# Point substitutions in a two-helix minibinder against EspC

The target is the excreted virulence factor EspC, a type VII ESX protein from Micromonosporaceae; the sequence used may be one domain of it.

Target sequence: MSEGFETLPASLRDAGGLMGKAAEALEKEWTALDAKVQGMGDIFGDDDVGGLIGMSYQAAHEIAQENLSSVMEALGGFGEGLTDMAQNYEDAESALTETFRKFER

Starting binder, 65 residues: MSSKEELIEILSRISSKISELKEVIEEAFSEYPEDDEELREIYEEIVSKLDSVAPIIPAKILRAE

Nothing here was measured: the structures are computed models, and each verdict on binding reflects how a structure prediction model scored the interface of that variant.

## 1. Round 1: L21V

I'd call L21V a clear loser for binding the target, with a predicted drop that was large. The starting design was the template here, and it stayed the template. Leu21 sits in the binder's helix 1, where it was modelled against the target's Ala22, Ala23 and Leu75. Val21 could not be placed with any confidence, so no contacts can be credited to it. The likely reason is size: valine is shorter than leucine and probably fills this greasy spot less well.

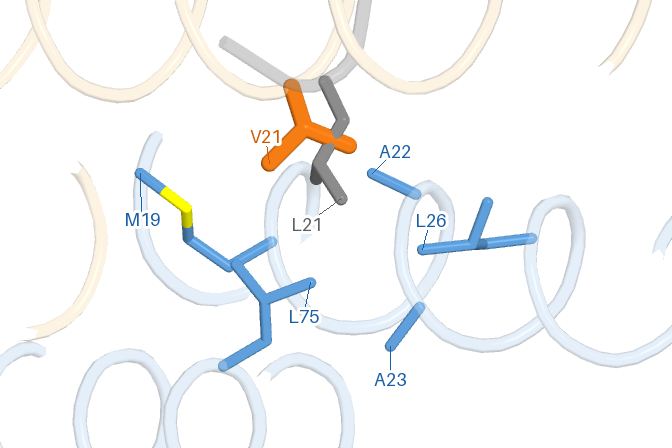
Close-up of L21V, with the old side chain in gray, the new one in orange and the target's Met19, Ala22, Ala23, Leu26 and Leu75 in blue. Dashes in these pictures mark polar contacts in a single prediction; a bond that most other predictions lack is treated as absent in the text.

## 2. Round 2: E45L

When E45L was applied, predicted contact with the target should have persisted about unchanged, so the starting design remained the template. Glu45, in helix 2 of the binder, had only a marginal contact with the target's Ser70. Leu45 found no lasting contact at all, and the binder's Lys49 lost its hydrogen bond to the same serine. Leucine is greasy and serine is polar, so there was probably little for the new side chain to gain there. The original glutamate was doing little either, which fits the flat result.

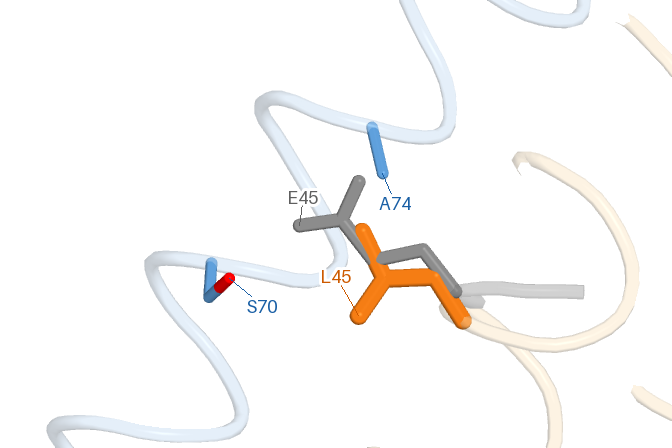
Close-up of E45L, with the target's Ser70 and Ala74.

## 3. Round 3: I18V

In the I18V variant, the predicted bond with the target was about as strong as in the template, which was still the starting design and was kept. Ile18 lies in helix 1 and rested against the target's Leu26. Val18 kept that same contact. Valine is only one carbon smaller and just as hydrophobic, so this position presumably tolerates the trim.

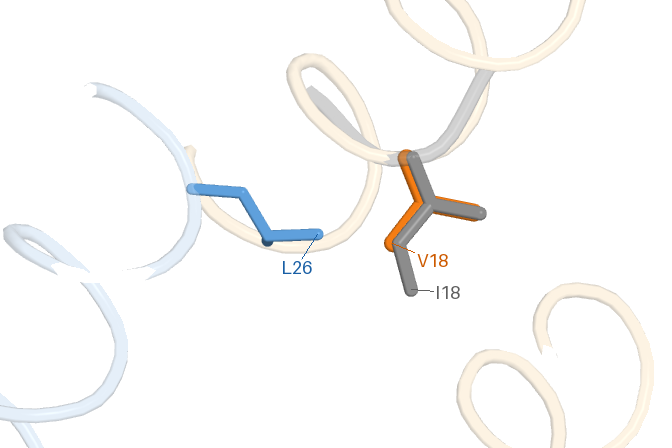
Close-up of I18V, with the target's Leu26.

## 4. Round 4: I10L

In terms of binding the target, I10L presumably made the binder superior to the template, so it was carried forward as the new one. Ile10, near the start of helix 1, touched the target's Leu33 and Lys36. Leu10 was modelled against both and reached Ala32 as well. Nearby, the binder's Ser3 swapped a contact with the target's Met40 for one with Ile43. Leucine and isoleucine are the same size and equally greasy, so the difference probably lies in shape, with leucine's branching giving broader coverage of this patch.

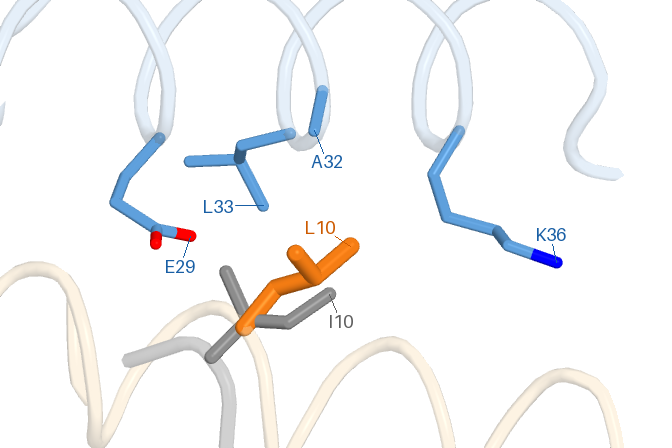
Close-up of I10L, with the target's Glu29, Ala32, Leu33 and Lys36.

## 5. Round 5: R13M

Summary for R13M: a setback, by prediction. The template with Leu10 was retained. Arg13, in helix 1, both touched the target's Glu29 and formed a salt bridge with it. Met13 still lay against Glu29, but methionine has no charge, so the salt bridge was gone. Losing that charge pairing is the likeliest explanation. A contact between the binder's Leu39 and the target's Gly81 also disappeared, and its share in the result can't be separated out.

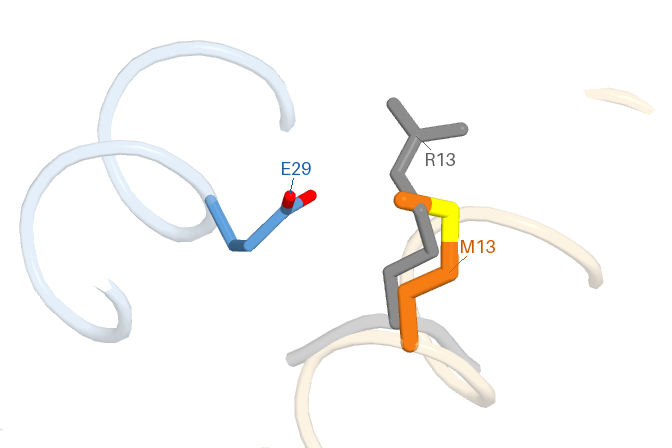
Close-up of R13M, with the target's Glu29.

## 6. Round 6: E45A

I'd call E45A neutral for binding the target, as far as the model can tell, and the template did not change. In this template Glu45 had faint contacts with the target's Ser70 and Ala74. Ala45 had no steady ones. Cutting the side chain back to a single methyl group removed very little that was there to begin with, which probably explains the result. It also agrees with the leucine tried here earlier.

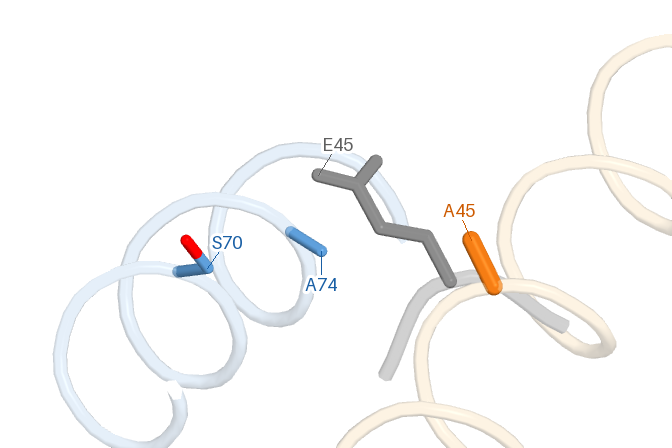
Close-up of E45A, with the target's Ser70 and Ala74.

## 7. Round 7: K17F

When K17F was applied, contact with the target was expected to weaken, so the template stayed as it was. Lys17, in helix 1, ran alongside the target's Ala25, Leu26 and Glu29. Phe17 had no reliable position in the model. Phenylalanine can make greasy contacts, but it gives up a positive charge close to the acidic Glu29, and that may be what cost it.

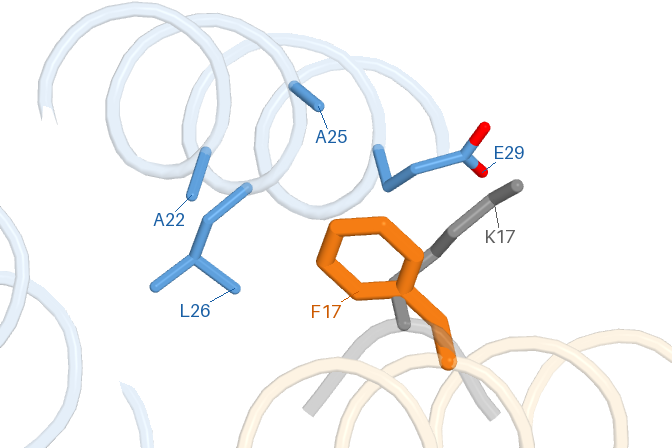
Close-up of K17F, with the target's Ala22, Ala25, Leu26 and Glu29.

## 8. Round 8: I42L

In the I42L variant, the bond with the target was predicted to be stronger than in the template, and the substitution was carried forward alongside Leu10. Ile42, in helix 2, had been touching only the target's Phe78. Leu42 met Phe78, Ala74 and Gly77. Two contacts elsewhere vanished: the binder's Leu7 with the target's Met40, and Ile25 with Phe78. Since the two side chains match in size and greasiness, the inference is again one of shape: leucine seems to cover this small-residue stretch beside Phe78 more fully.

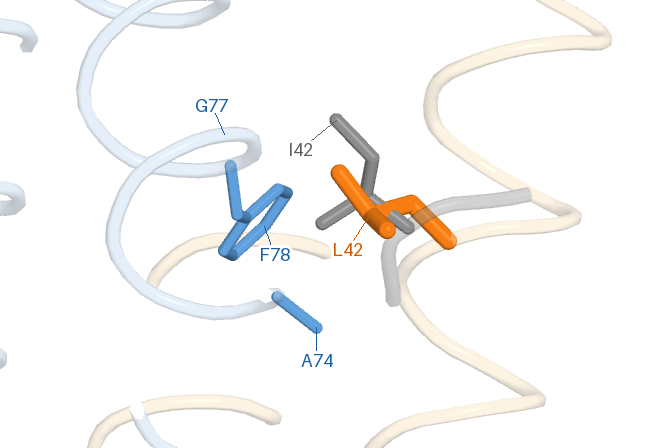
Close-up of I42L, with the target's Ala74, Gly77 and Phe78.

## 9. Round 9: P33A

In terms of binding the target, P33A presumably made the binder superior to the template, and it became part of the next one. Pro33, near the end of helix 1, had no steady contact with the target. Ala33 touched the target's Phe78. The neighborhood moved too: the binder's Tyr32 gave up Met85 and gained Ser11 and Ala15, Ile25 traded Leu75 for Phe78, and Ile46 lost Phe78. Alanine suits a helix far better than proline does, so the gain may come from a better-formed helix end as much as from the one new contact.

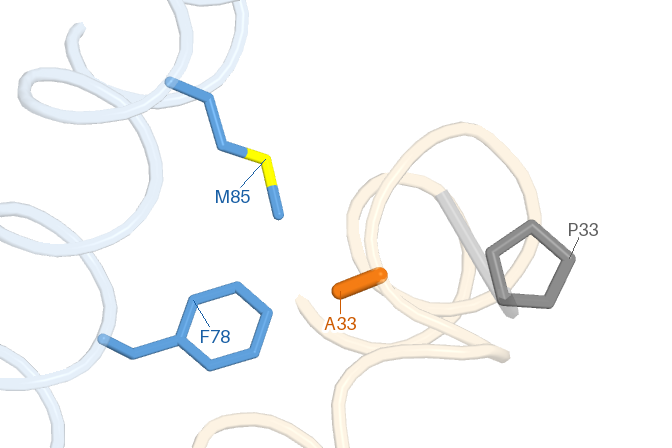
Close-up of P33A, with the target's Phe78 and Met85.

## 10. Round 10: Y32F

Summary for Y32F: a neutral change, on the model's evidence, so the template with Ala33 was kept. Tyr32, in helix 1, was surrounded by the target's Leu8, Ser11, Leu12 and Ala15. Phe32 touched the same four residues. The only thing removed was the hydroxyl, which had no hydrogen bond to the target in this template. The aromatic ring presumably does the work here.

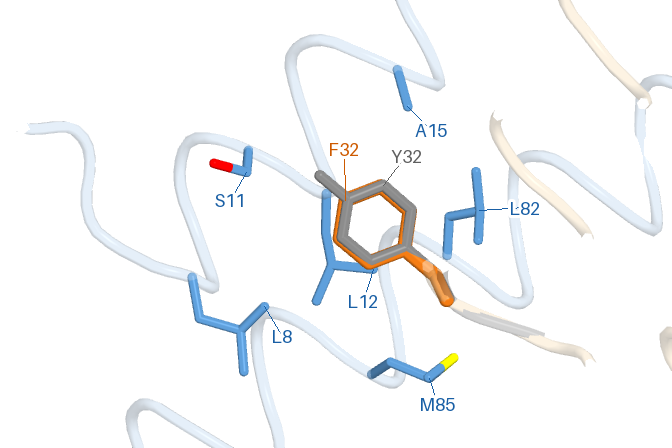
Close-up of Y32F, with the target's Leu8, Ser11, Leu12, Ala15, Leu82 and Met85.

## 11. Round 11: K49N

I'd call K49N neutral for binding the target, again by prediction, and the template was unchanged. Lys49, in helix 2, touched the target's Asn67 and Val71. The shorter Asn49 held on to Asn67 only. Around it, the binder's Glu45 lost a hydrogen bond to the target's Ser70 but gained a contact with Ala74, while Ser3 let go of Ile43. Asparagine is polar like lysine but smaller, which fits the reduced reach; the contacts don't show why that cost nothing.

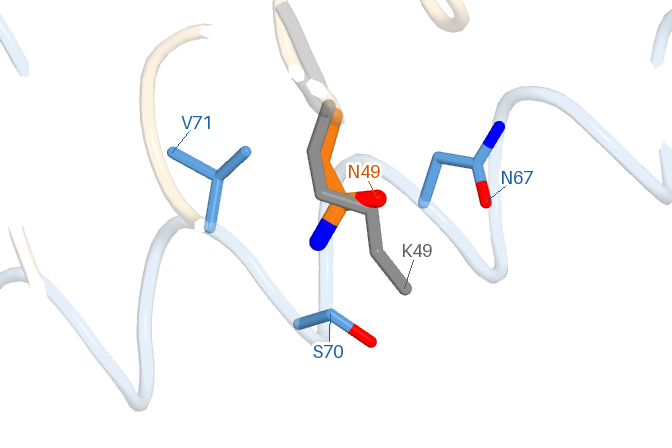
Close-up of K49N, with the target's Asn67, Ser70 and Val71.

## 12. Round 12: K17R

When K17R was applied, predicted contact with the target should have stayed about level, and the template was kept. Lys17 touched the target's Ala25, Leu26 and Glu29. Arg17 kept the first two but not Glu29, while the binder's Ile56 picked up Ala60. Arginine carries the same positive charge as lysine, so the local electrostatics were probably much the same, unlike with the phenylalanine tried earlier.

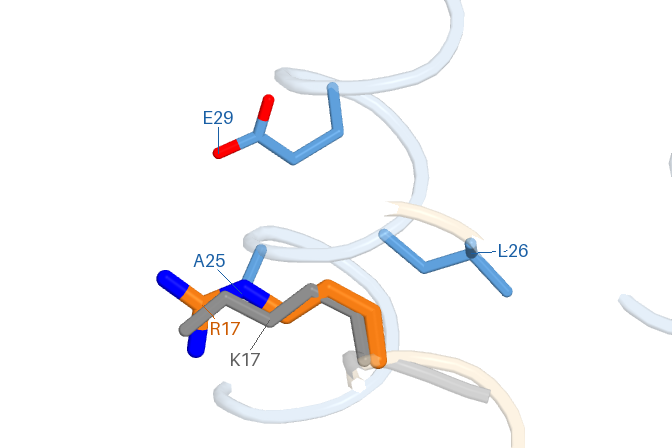
Close-up of K17R, with the target's Ala25, Leu26 and Glu29.

## 13. Round 13: L10M

In the L10M variant, the bond with the target was predicted to be about as strong as in the template, which therefore stayed. Leu10 touched the target's Ala32, Leu33 and Lys36, and Met10 touched all three as well. The only listed loss was the binder's Ser3 against Ile43. Methionine is hydrophobic and similar in bulk to leucine, so it presumably fills the same patch.

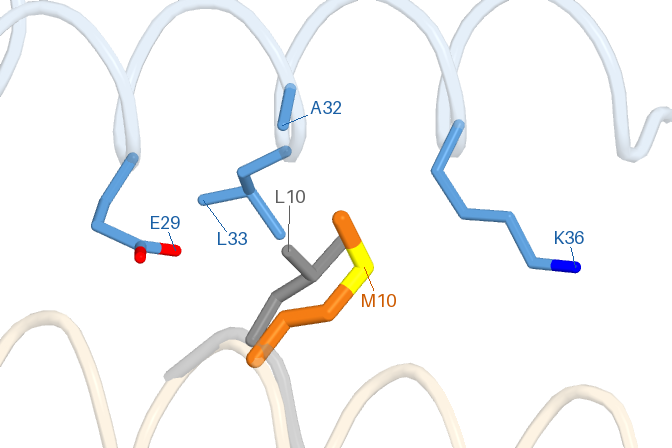
Close-up of L10M, with the target's Glu29, Ala32, Leu33 and Lys36.

## 14. Round 14: S3M

In terms of binding the target, S3M presumably left the binder on par with the template, so Ser3 was retained. Ser3, at the start of helix 1, had a hydrogen bond to the target's Lys36 and a contact with Ile43. Met3 lost the hydrogen bond, kept Ile43 and added Met40. The binder's Ile56 also gained Ala60. A polar interaction was exchanged for a greasy one, and the two probably came out roughly even.

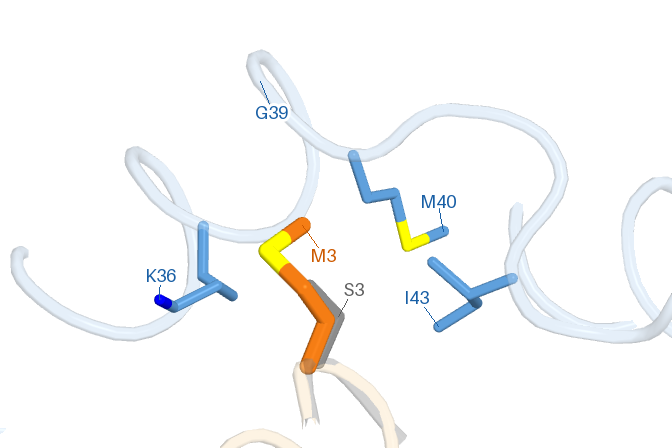
Close-up of S3M, with the target's Lys36, Gly39, Met40 and Ile43.

## 15. Round 15: K60M

Summary for K60M: an improvement, according to the prediction, and it was carried forward into a new template. Lys60, toward the end of helix 2, had no steady contact with the target. Met60 settled against the target's Tyr57, Ala60 and His61. Elsewhere the binder's Lys4 gained Ile43, Leu7 gained Leu33 and Lys49 gained Ser70, while Ser3 lost both Lys36 and Ile43 and Glu45 lost its hydrogen bond to Ser70. Replacing a charged side chain with a greasy one probably suits this patch, though the shifts elsewhere may have contributed.

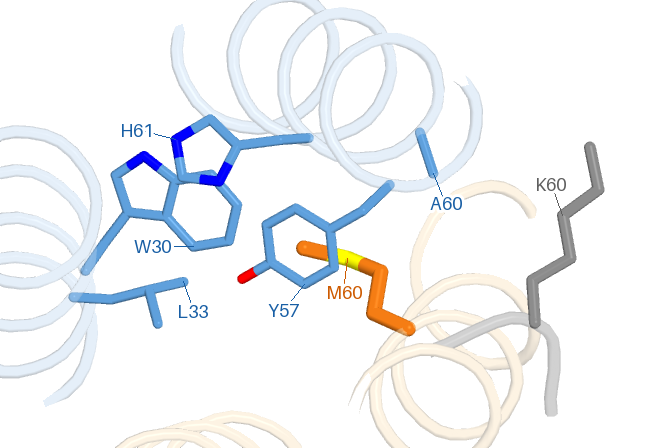
Close-up of K60M, with the old binder laid onto the new pose and the target's Trp30, Leu33, Tyr57, Ala60 and His61.

## 16. Round 16: F29Y

I'd call F29Y neutral for binding the target, at least as modelled, so the template with Met60 stayed in place. Phe29, in helix 1, lay against the target's Phe78, and Tyr29 did the same. Tyrosine keeps the aromatic ring and adds a hydroxyl, which made no listed contact of its own. The ring is presumably what matters.

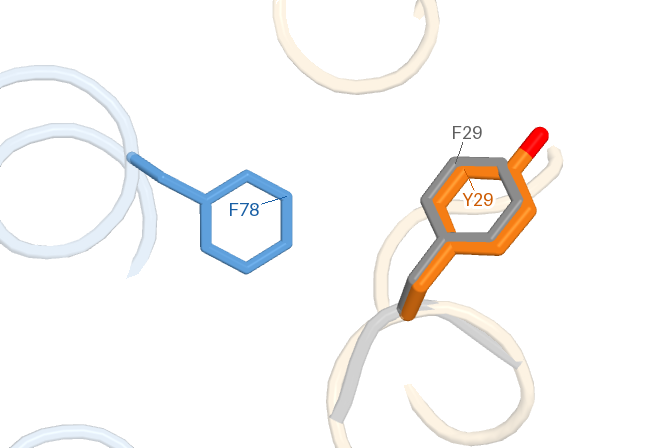
Close-up of F29Y, with the target's Phe78.

## 17. Round 17: K49N

When K49N was applied again, now on the Met60 template, predicted contact with the target should have held about steady, and Lys49 was kept. Lys49 now touched the target's Asn67, Ser70 and Val71. Asn49 retained Asn67 and Val71 but lost Ser70, and the binder's Lys4 lost Ile43. The smaller side chain again reached less, with no predicted penalty, so the lysine's extra contact probably contributes little.

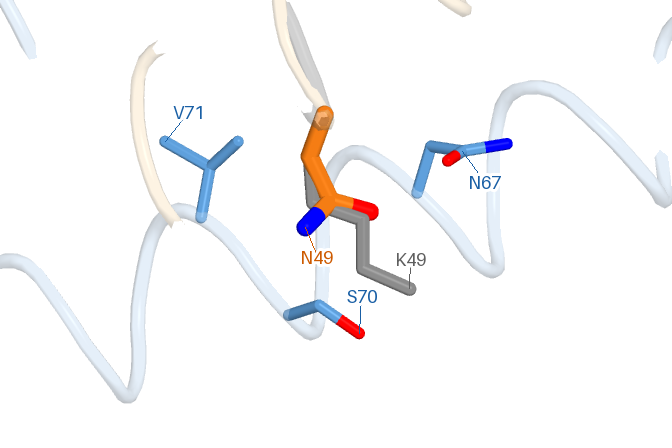
Close-up of K49N on the later template, with the target's Asn67, Ser70 and Val71.

## 18. Round 18: L11M

In the L11M variant, the bond with the target was predicted to be weaker than in the template, so Leu11 stayed. Leu11, in helix 1, touched the target's Leu33. Met11 kept that contact and added Tyr57, yet the binder's Arg63 lost its own contact with Tyr57. Perhaps the longer methionine displaced the arginine, but the contacts alone don't settle why the result was worse.

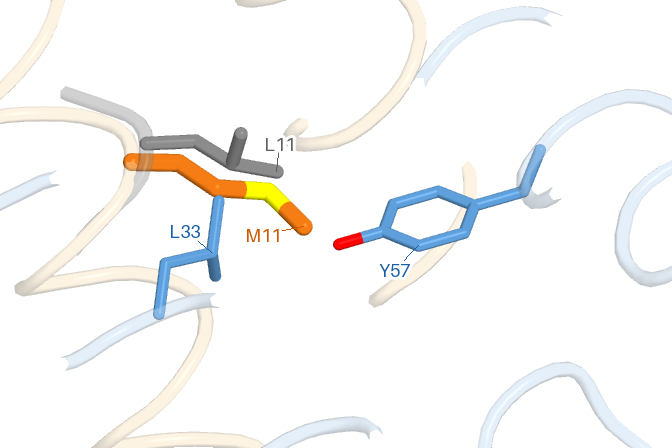
Close-up of L11M, with the target's Leu33 and Tyr57.

## Where the design ended up

The best design was the Round 15 template, which carries I10L, I42L, P33A and K60M. It was predicted to bind far better than the starting design.

Final binder: MSSKEELIELLSRISSKISELKEVIEEAFSEYAEDDEELRELYEEIVSKLDSVAPIIPAMILRAE

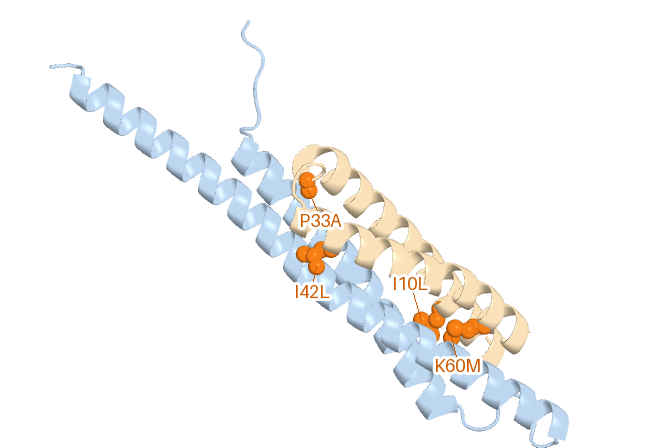
The whole final complex, with the target in pale blue, the binder in pale orange and the side chains that differ from the start as orange spheres.

## What this target wants from a binder

The predictions favor a mostly greasy surface on both helices, with a few well-placed charges. Along helix 1, leucine is the safe choice at position 21, against the target's Ala22 and Leu75, where valine was much worse. It is also preferred at 11, against Leu33, where methionine lost ground. At position 10, leucine beat isoleucine and methionine matched leucine, while position 18 accepted either isoleucine or valine.

On helix 2, the predictions favor leucine over isoleucine at 42, beside Ala74, Gly77 and Phe78, and methionine over lysine at 60, near Tyr57, Ala60 and His61. Aromatic rings serve well at 29, against Phe78, and at 32, among Leu8, Ser11, Leu12 and Ala15; in both places the hydroxyl made no clear difference. At 33, alanine was favored over proline.

Charge matters most opposite Glu29. Arginine at 13 is worth keeping for its salt bridge, and position 17 took lysine or arginine but not phenylalanine. Positions 3, 45 and 49 were forgiving of the changes tried, so they look like poor places to seek large gains.

What to avoid, on this evidence, is shortening Leu21, removing the charge at 13, putting an aromatic at 17, or judging a substitution by its contact count alone: Met11 gained a contact and was still predicted to bind less well.